User: Which surface of the target does this antibody Fv cover?

The target is a DUF1292 domain-containing protein from Gelderlandvirus: MTVMNFKGVGREATVIDTSFDEISVLNLDVIEHDYQGQNYELVSIIRKDADGNTEISLMKAEAEKLRDYLNVVLPTMKGNE

The starting binder is: VH: QVQLQESGPGLVKPSETLSLTCTVSGGSISSEDDLWTWIRQSPGKGLEWIGHIHSSGKTSYNPSLKSRLTISIDTSKTQFSLKLSSVTAADTAIYYCVRDDIVIAFDIWGQGTMVTVSS VL: DIQMTQSPSSLSASVGDRVTITCQASQDLSNFLNWYQQKPGKAPKLLIYDSKKLQTGVPSRFSGSGSGTDFTFTISSLQPEDIATYFCQHIKIKPGAFGGGTKVEIK

Predicted starting complex, target first:
């Protein structure tokens, strides 16, 4: 089972998956980043599970390409029922 | 709200098995978000993560203790337990049961129980 | 294994002082580092998780910062009830490791 919940008035969302006798949490947010005096926003993707935690951050343009990729491949993927 | 309480013998002889139970009250032990965890604290090693169990029965153990360690869960009694075989003086510590909320961290701790390994 | 180095091992400060504690990790943790307070004879209490997120009910004078390998815990204005030992903990890989602790005293 997979459930997505947005948090309050922010852009944070949490996805919980309990497939295959395991739990994982996907935390999605938009975060600020300062680099060499420039402030810009990143899409933060955090996966948490029983074995550890991983974070990746995407530039907006990278997130747009990921969205486009997912739109192409998801209709043909086998579901996890 | 949710409370954890350790129970078990405070004195264990060398080479025997240390056995502790954690009772969970004020909430469910069957939450899919939680890992039911054992941590110990000693003057020599400080805070040490022993292992955890999910309500599904899946476990993960500290590699240094894995060969001697069993963690179990009984959802009908709202309890999880620790067995550590072949103990030595190095296993003398305060043992805590802890809720590891996967989203947050170790957010609820029991009071701790002192276990002394001595002849 | 990921090693955690916490500094200093102890400190003394006056009420109202700003207190700073650091943790260094041997590997990149991203933001997966927590801070705990332990008063004598009590279990640790979670103060901050994921480097800078304040746990519910924790006073705002406590804060955390950093990412990667260098992390800082700050008490903006030390209070008498803040006398305790403070521990960092990584959760990048589970089971994670704790730092050696920092004992905070009032001078």

Model: The site spans strands and loops within target I16 to V25 and I46 to E55, mixing hydrophobic and charged side chains. Numbering is sequential along each chain. All structures and binding effects here are computed, not measured.

User: What happens with heavy-chain E32->S and I102->A plus light-chain K92->R?

Model: The starting design has no reliable pose, so their original contacts are unknown. Predicted binding is reduced. The variant's placement is also uncertain, leaving the cause open.

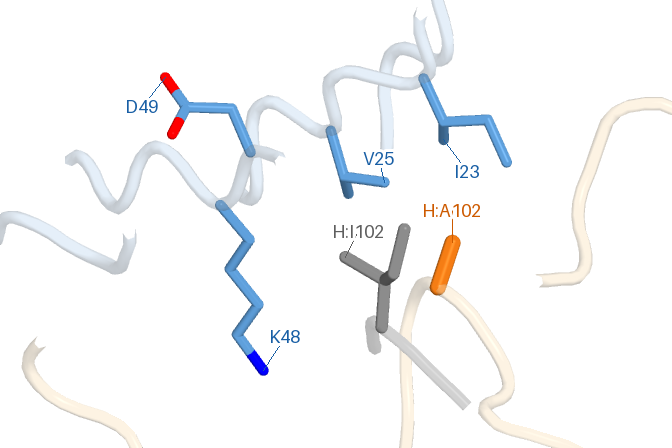
Heavy-chain I102->A is shown near target I23, V25, K48 and D49, with the old side chain gray, the new one orange and target residues blue. These views use one predicted model apiece and draw its polar contacts as dashes; the text goes by what most predictions agree on, which may be fewer bonds.

User: And heavy-chain E32->A with light-chain S30->P?

Model: Neither original residue has known partners. This step reduces predicted binding, with no dependable structure to explain why.

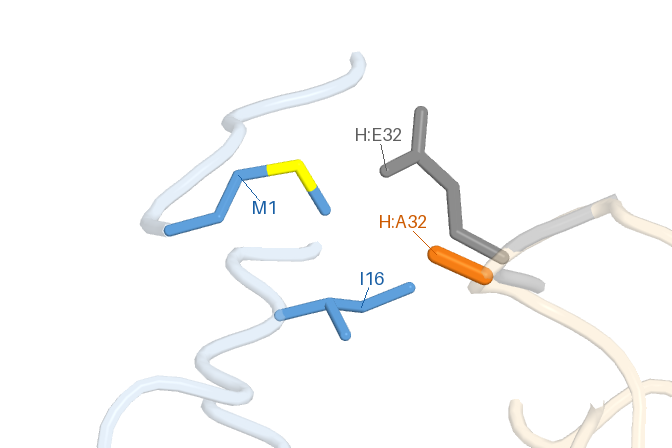
Heavy-chain E32->A is shown near target M1 and I16, with the old binder overlaid on the new pose.

User: What about heavy-chain I102->L with light-chain I91->V?

Model: Again the original contacts are unknown. Predicted binding is essentially unchanged by these conservative swaps, and the pose remains unresolved. The starting design stays.

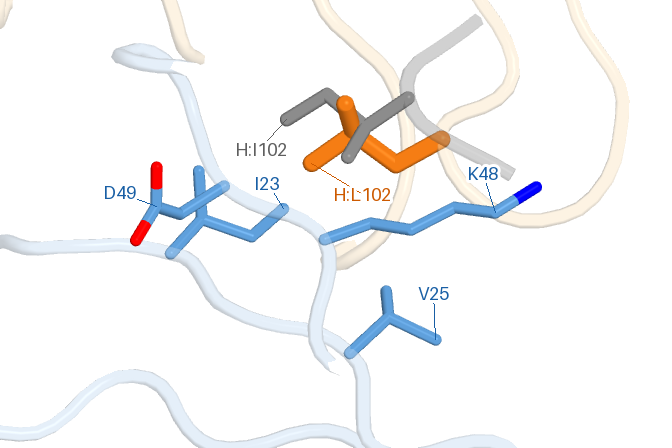
Heavy-chain I102->L is shown near target I23, V25, K48 and D49.

User: What does heavy-chain S60->K do?

Model: This CDR-H2 serine has no established partner. Predicted binding is improved, and the mutation is carried forward. A credible pose emerges, with the lysine forming a salt bridge to target D51. Its length and positive charge probably help anchor that acidic loop.

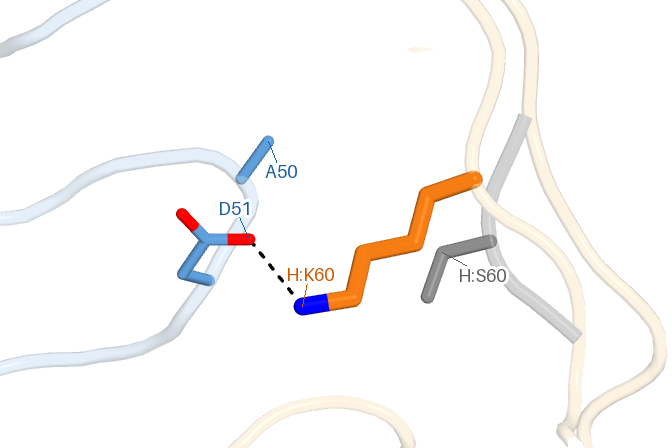
Heavy-chain S60->K is shown near target A50 and D51.

User: Suppose heavy-chain D33->Y, S55->H and K60->S come together?

Model: D33 grazes target I16 and I23, S55 has no lasting contact, and K60 pairs with target D51. Against the best design so far, predicted binding is about unchanged, so none is kept. The salt bridge disappears, as does heavy-chain S56's packing on target D21, and H55 finds no partner. Y33 rests on target I16, perhaps compensating.

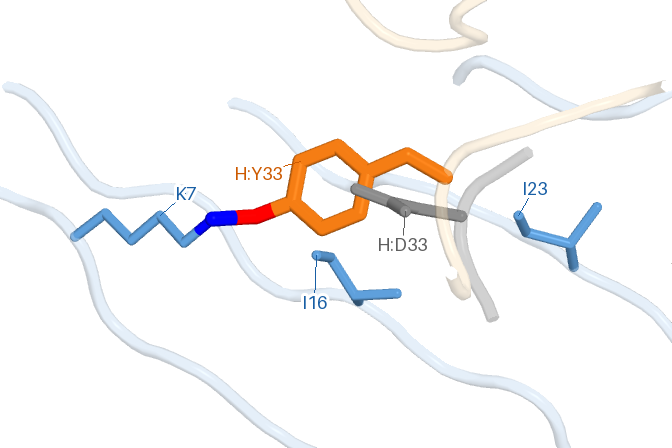
Heavy-chain D33->Y is shown near target K7, I16 and I23.

User: How about heavy-chain K60->M with light-chain F32->T?

Model: K60 bridges to target D51, while F32 in CDR-L1 lies against target I46, K48, N53, T54 and E55. Predicted binding is reduced, and the pose becomes uncertain. Losing the charge, the broad ring or both could be responsible.

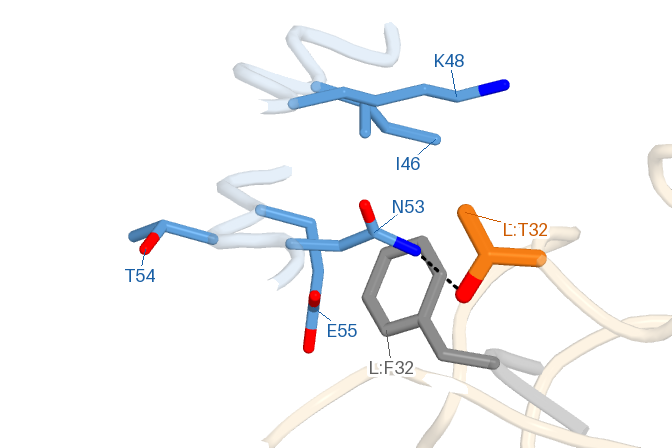
Light-chain F32->T is shown near target I46, K48, N53, T54 and E55.

User: And heavy-chain L35->F alone?

Model: This CDR-H1 leucine packs against target A50. The step leaves predicted binding largely unchanged and is set aside. The ring adds target I23, but heavy-chain H54 loses that contact, and heavy-chain H52 and light-chain K94 lose target A50. Gains and losses seem to cancel.

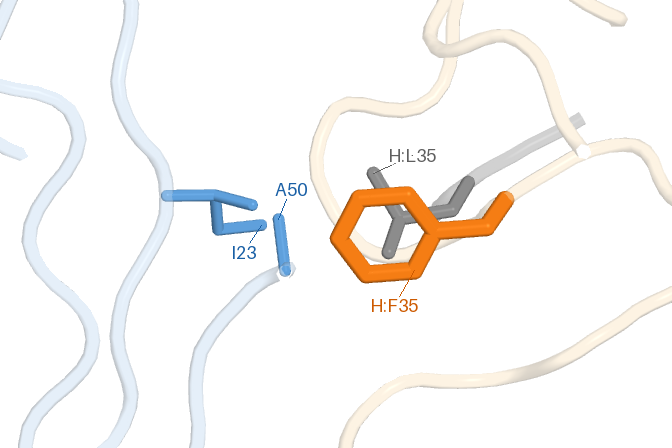
Heavy-chain L35->F is shown near target I23 and A50.

User: What about heavy-chain V103->L?

Model: This CDR-H3 valine touches target V25, and its backbone hydrogen-bonds to target K48. Predicted binding is practically unchanged, so valine stays. Leucine still meets V25 but lacks the hydrogen bond, so the extra size apparently brings no net benefit.

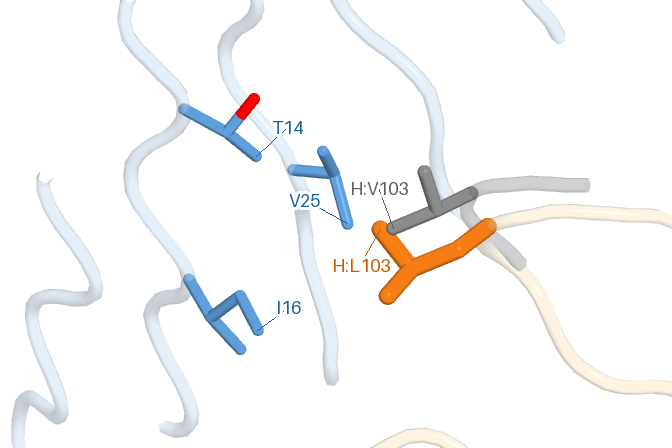
Heavy-chain V103->L is shown near target T14, I16 and V25.

User: And heavy-chain H54->L?

Model: The histidine, in CDR-H2, rests on target I23. Predicted binding is again about unchanged, and histidine stays. Leucine touches target E22 as well as I23, but may offer that acidic residue little.

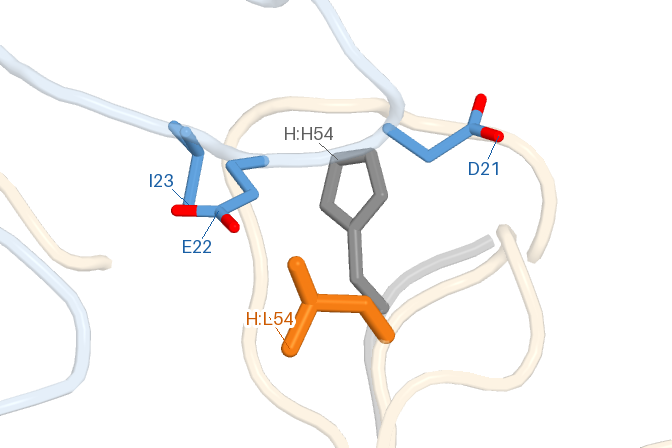
Heavy-chain H54->L is shown near target D21, E22 and I23.

User: What if heavy-chain L35->F is paired with light-chain N31->K?

Model: L35 contacts target A50, and N31 only brushes target E55. Together the mutations improve predicted binding, and both are kept. F35 covers target I23 and A50, while K31 packs on target I46 and forms a salt bridge with E55. Light-chain S30 gains a hydrogen bond to E55 and light-chain K53 a salt bridge to target E12, though some CDR-H2 packing goes. Since F35 alone makes little difference, the lysine's complementary charge is the likelier cause.

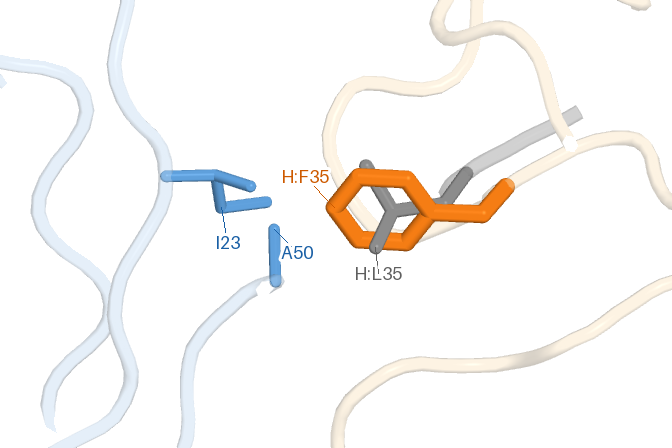
Heavy-chain L35->F is shown near target I23 and A50.

User: How does heavy-chain E32->V with light-chain F32->R fare?

Model: E32 lies against target T18, and F32 still spans target I46, K48 and N53 to E55. Predicted binding is sharply reduced, with no trustworthy pose. Arginine may be a poor substitute for a flat ring beside positively charged K48, though the valine could share the blame.

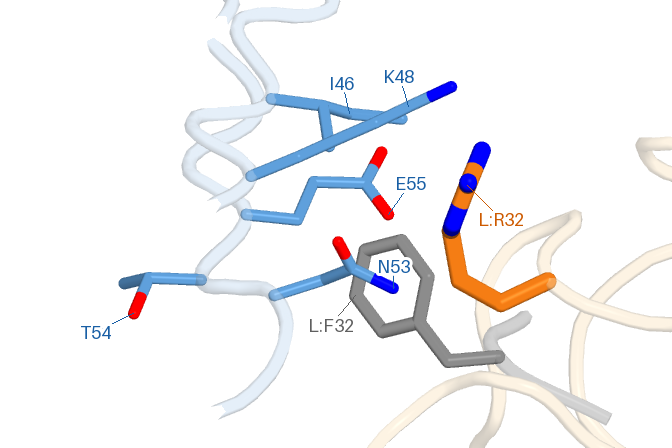
Light-chain F32->R is shown near target I46, K48, N53, T54 and E55.

User: Consider heavy-chain I102->R and V103->Y with light-chain F32->Y.

Model: I102 nestles against target I23, V25, K48 and D49. V103 contacts target V25 and K48, and F32 covers the same patch as before. Predicted binding is greatly reduced, and no convincing pose remains. Added charge and bulk may disrupt hydrophobic packing, but no single mutation can be blamed.

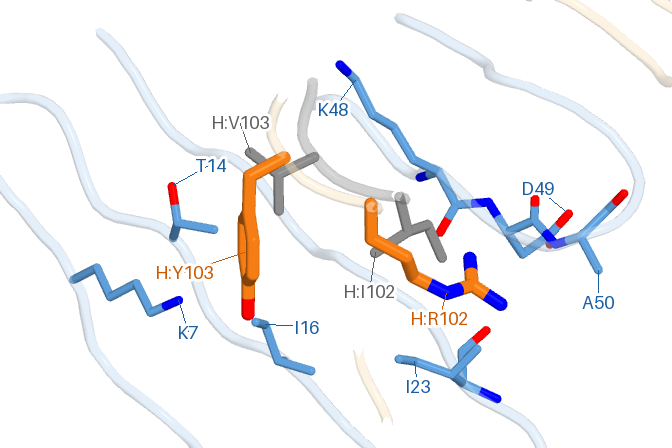
Heavy-chain I102->R and V103->Y are overlaid on the earlier pose near target K7, T14, I16, I23, K48, D49 and A50.

User: What does heavy-chain K60->Y do?

Model: The lysine pairs with target D51 and hydrogen-bonds to the backbone of target A50. Replacing it reduces predicted binding and leaves the pose in doubt. Tyrosine cannot form the salt bridge, which probably matters when nothing else compensates.

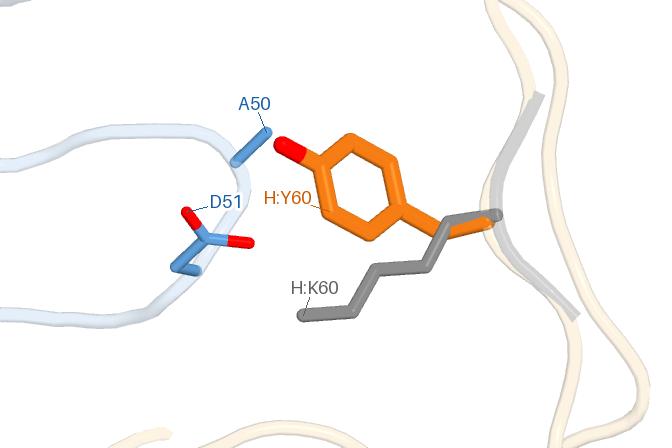
Heavy-chain K60->Y is overlaid on the earlier pose near target A50 and D51.

User: And heavy-chain H54->Y with light-chain I91->N?

Model: H54 now only skims target I23, and the backbone of I91 in CDR-L3 hydrogen-bonds to target N53. Predicted binding is improved, making this the best design so far. Y54 spreads over target D21, E22 and I23, and N91 adds side-chain hydrogen bonding to N53. Heavy-chain S56 engages D21, although salt bridges to target E22 and E12 are lost. Broader packing and better polar pairing may both contribute.

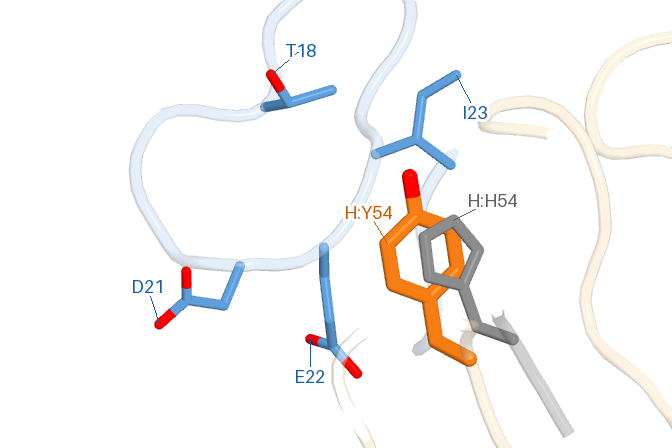
Heavy-chain H54->Y is shown near target T18, D21, E22 and I23.

User: What about heavy-chain D33->F and V103->L with light-chain K92->H?

Model: D33 scarcely reaches target I23, V103's backbone bonds to target K48, and K92 hydrogen-bonds with the backbone of target N53. The combination improves predicted binding and is kept. F33 packs on target I16 and I23, L103 trades the K48 bond for packing on target V25, and H92 preserves the N53 bonding. A ring plausibly suits those isoleucines better than an acid does, but its effect is not isolated.

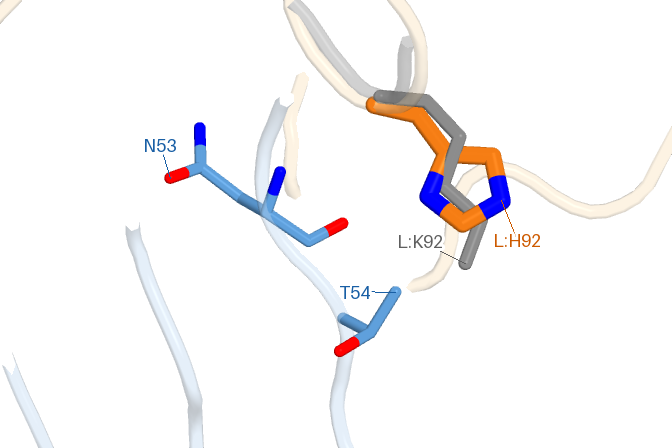
Light-chain K92->H is shown near target N53 and T54.

User: Which design is best overall?

Model: This one, with predicted binding greatly improved over the start and a moderately confident interface. It carries heavy-chain D33->F, L35->F, H54->Y, S60->K and V103->L, plus light-chain N31->K, I91->N and K92->H.

Its sequence is: VH: QVQLQESGPGLVKPSETLSLTCTVSGGSISSEFDFWTWIRQSPGKGLEWIGHIYSSGKTKYNPSLKSRLTISIDTSKTQFSLKLSSVTAADTAIYYCVRDDILIAFDIWGQGTMVTVSS VL: DIQMTQSPSSLSASVGDRVTITCQASQDLSKFLNWYQQKPGKAPKLLIYDSKKLQTGVPSRFSGSGSGTDFTFTISSLQPEDIATYFCQHNHIKPGAFGGGTKVEIK

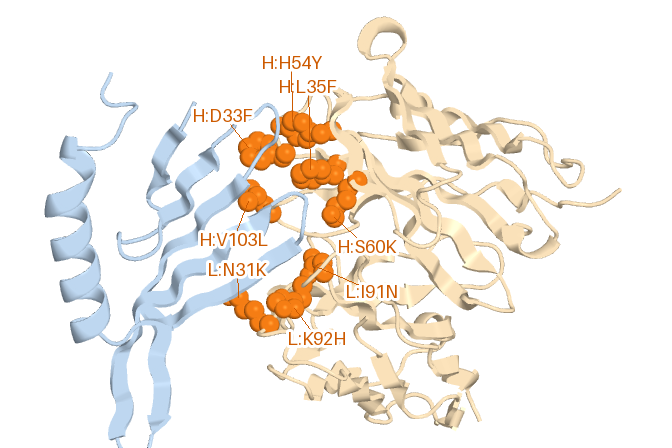
The final complex is shown with the target pale blue, the binder pale orange and side chains that differ from the start as orange spheres.

User: What does this target want from a binder?

Model: The predictions favor hydrophobic cover for target I16, I23, V25 and A50, from aromatic heavy-chain F33, F35 and Y54 and aliphatic I102 and L103. Light-chain F32 supplies a ring over target I46 and its neighbors.

Around these, they favor matched polar partners: heavy-chain K60 for target D51, light-chain D50 for target K48, and light-chain N91 and H92 hydrogen-bonding to target N53. Light-chain K31 accompanies a gain, but its bridge to target E55 is absent from the final model.

They argue against removing the charge at heavy-chain 60 without compensation. Replacing light-chain F32, or putting charge and bulk at heavy-chain 102 and 103, also looks risky, though that evidence comes only from combined mutations.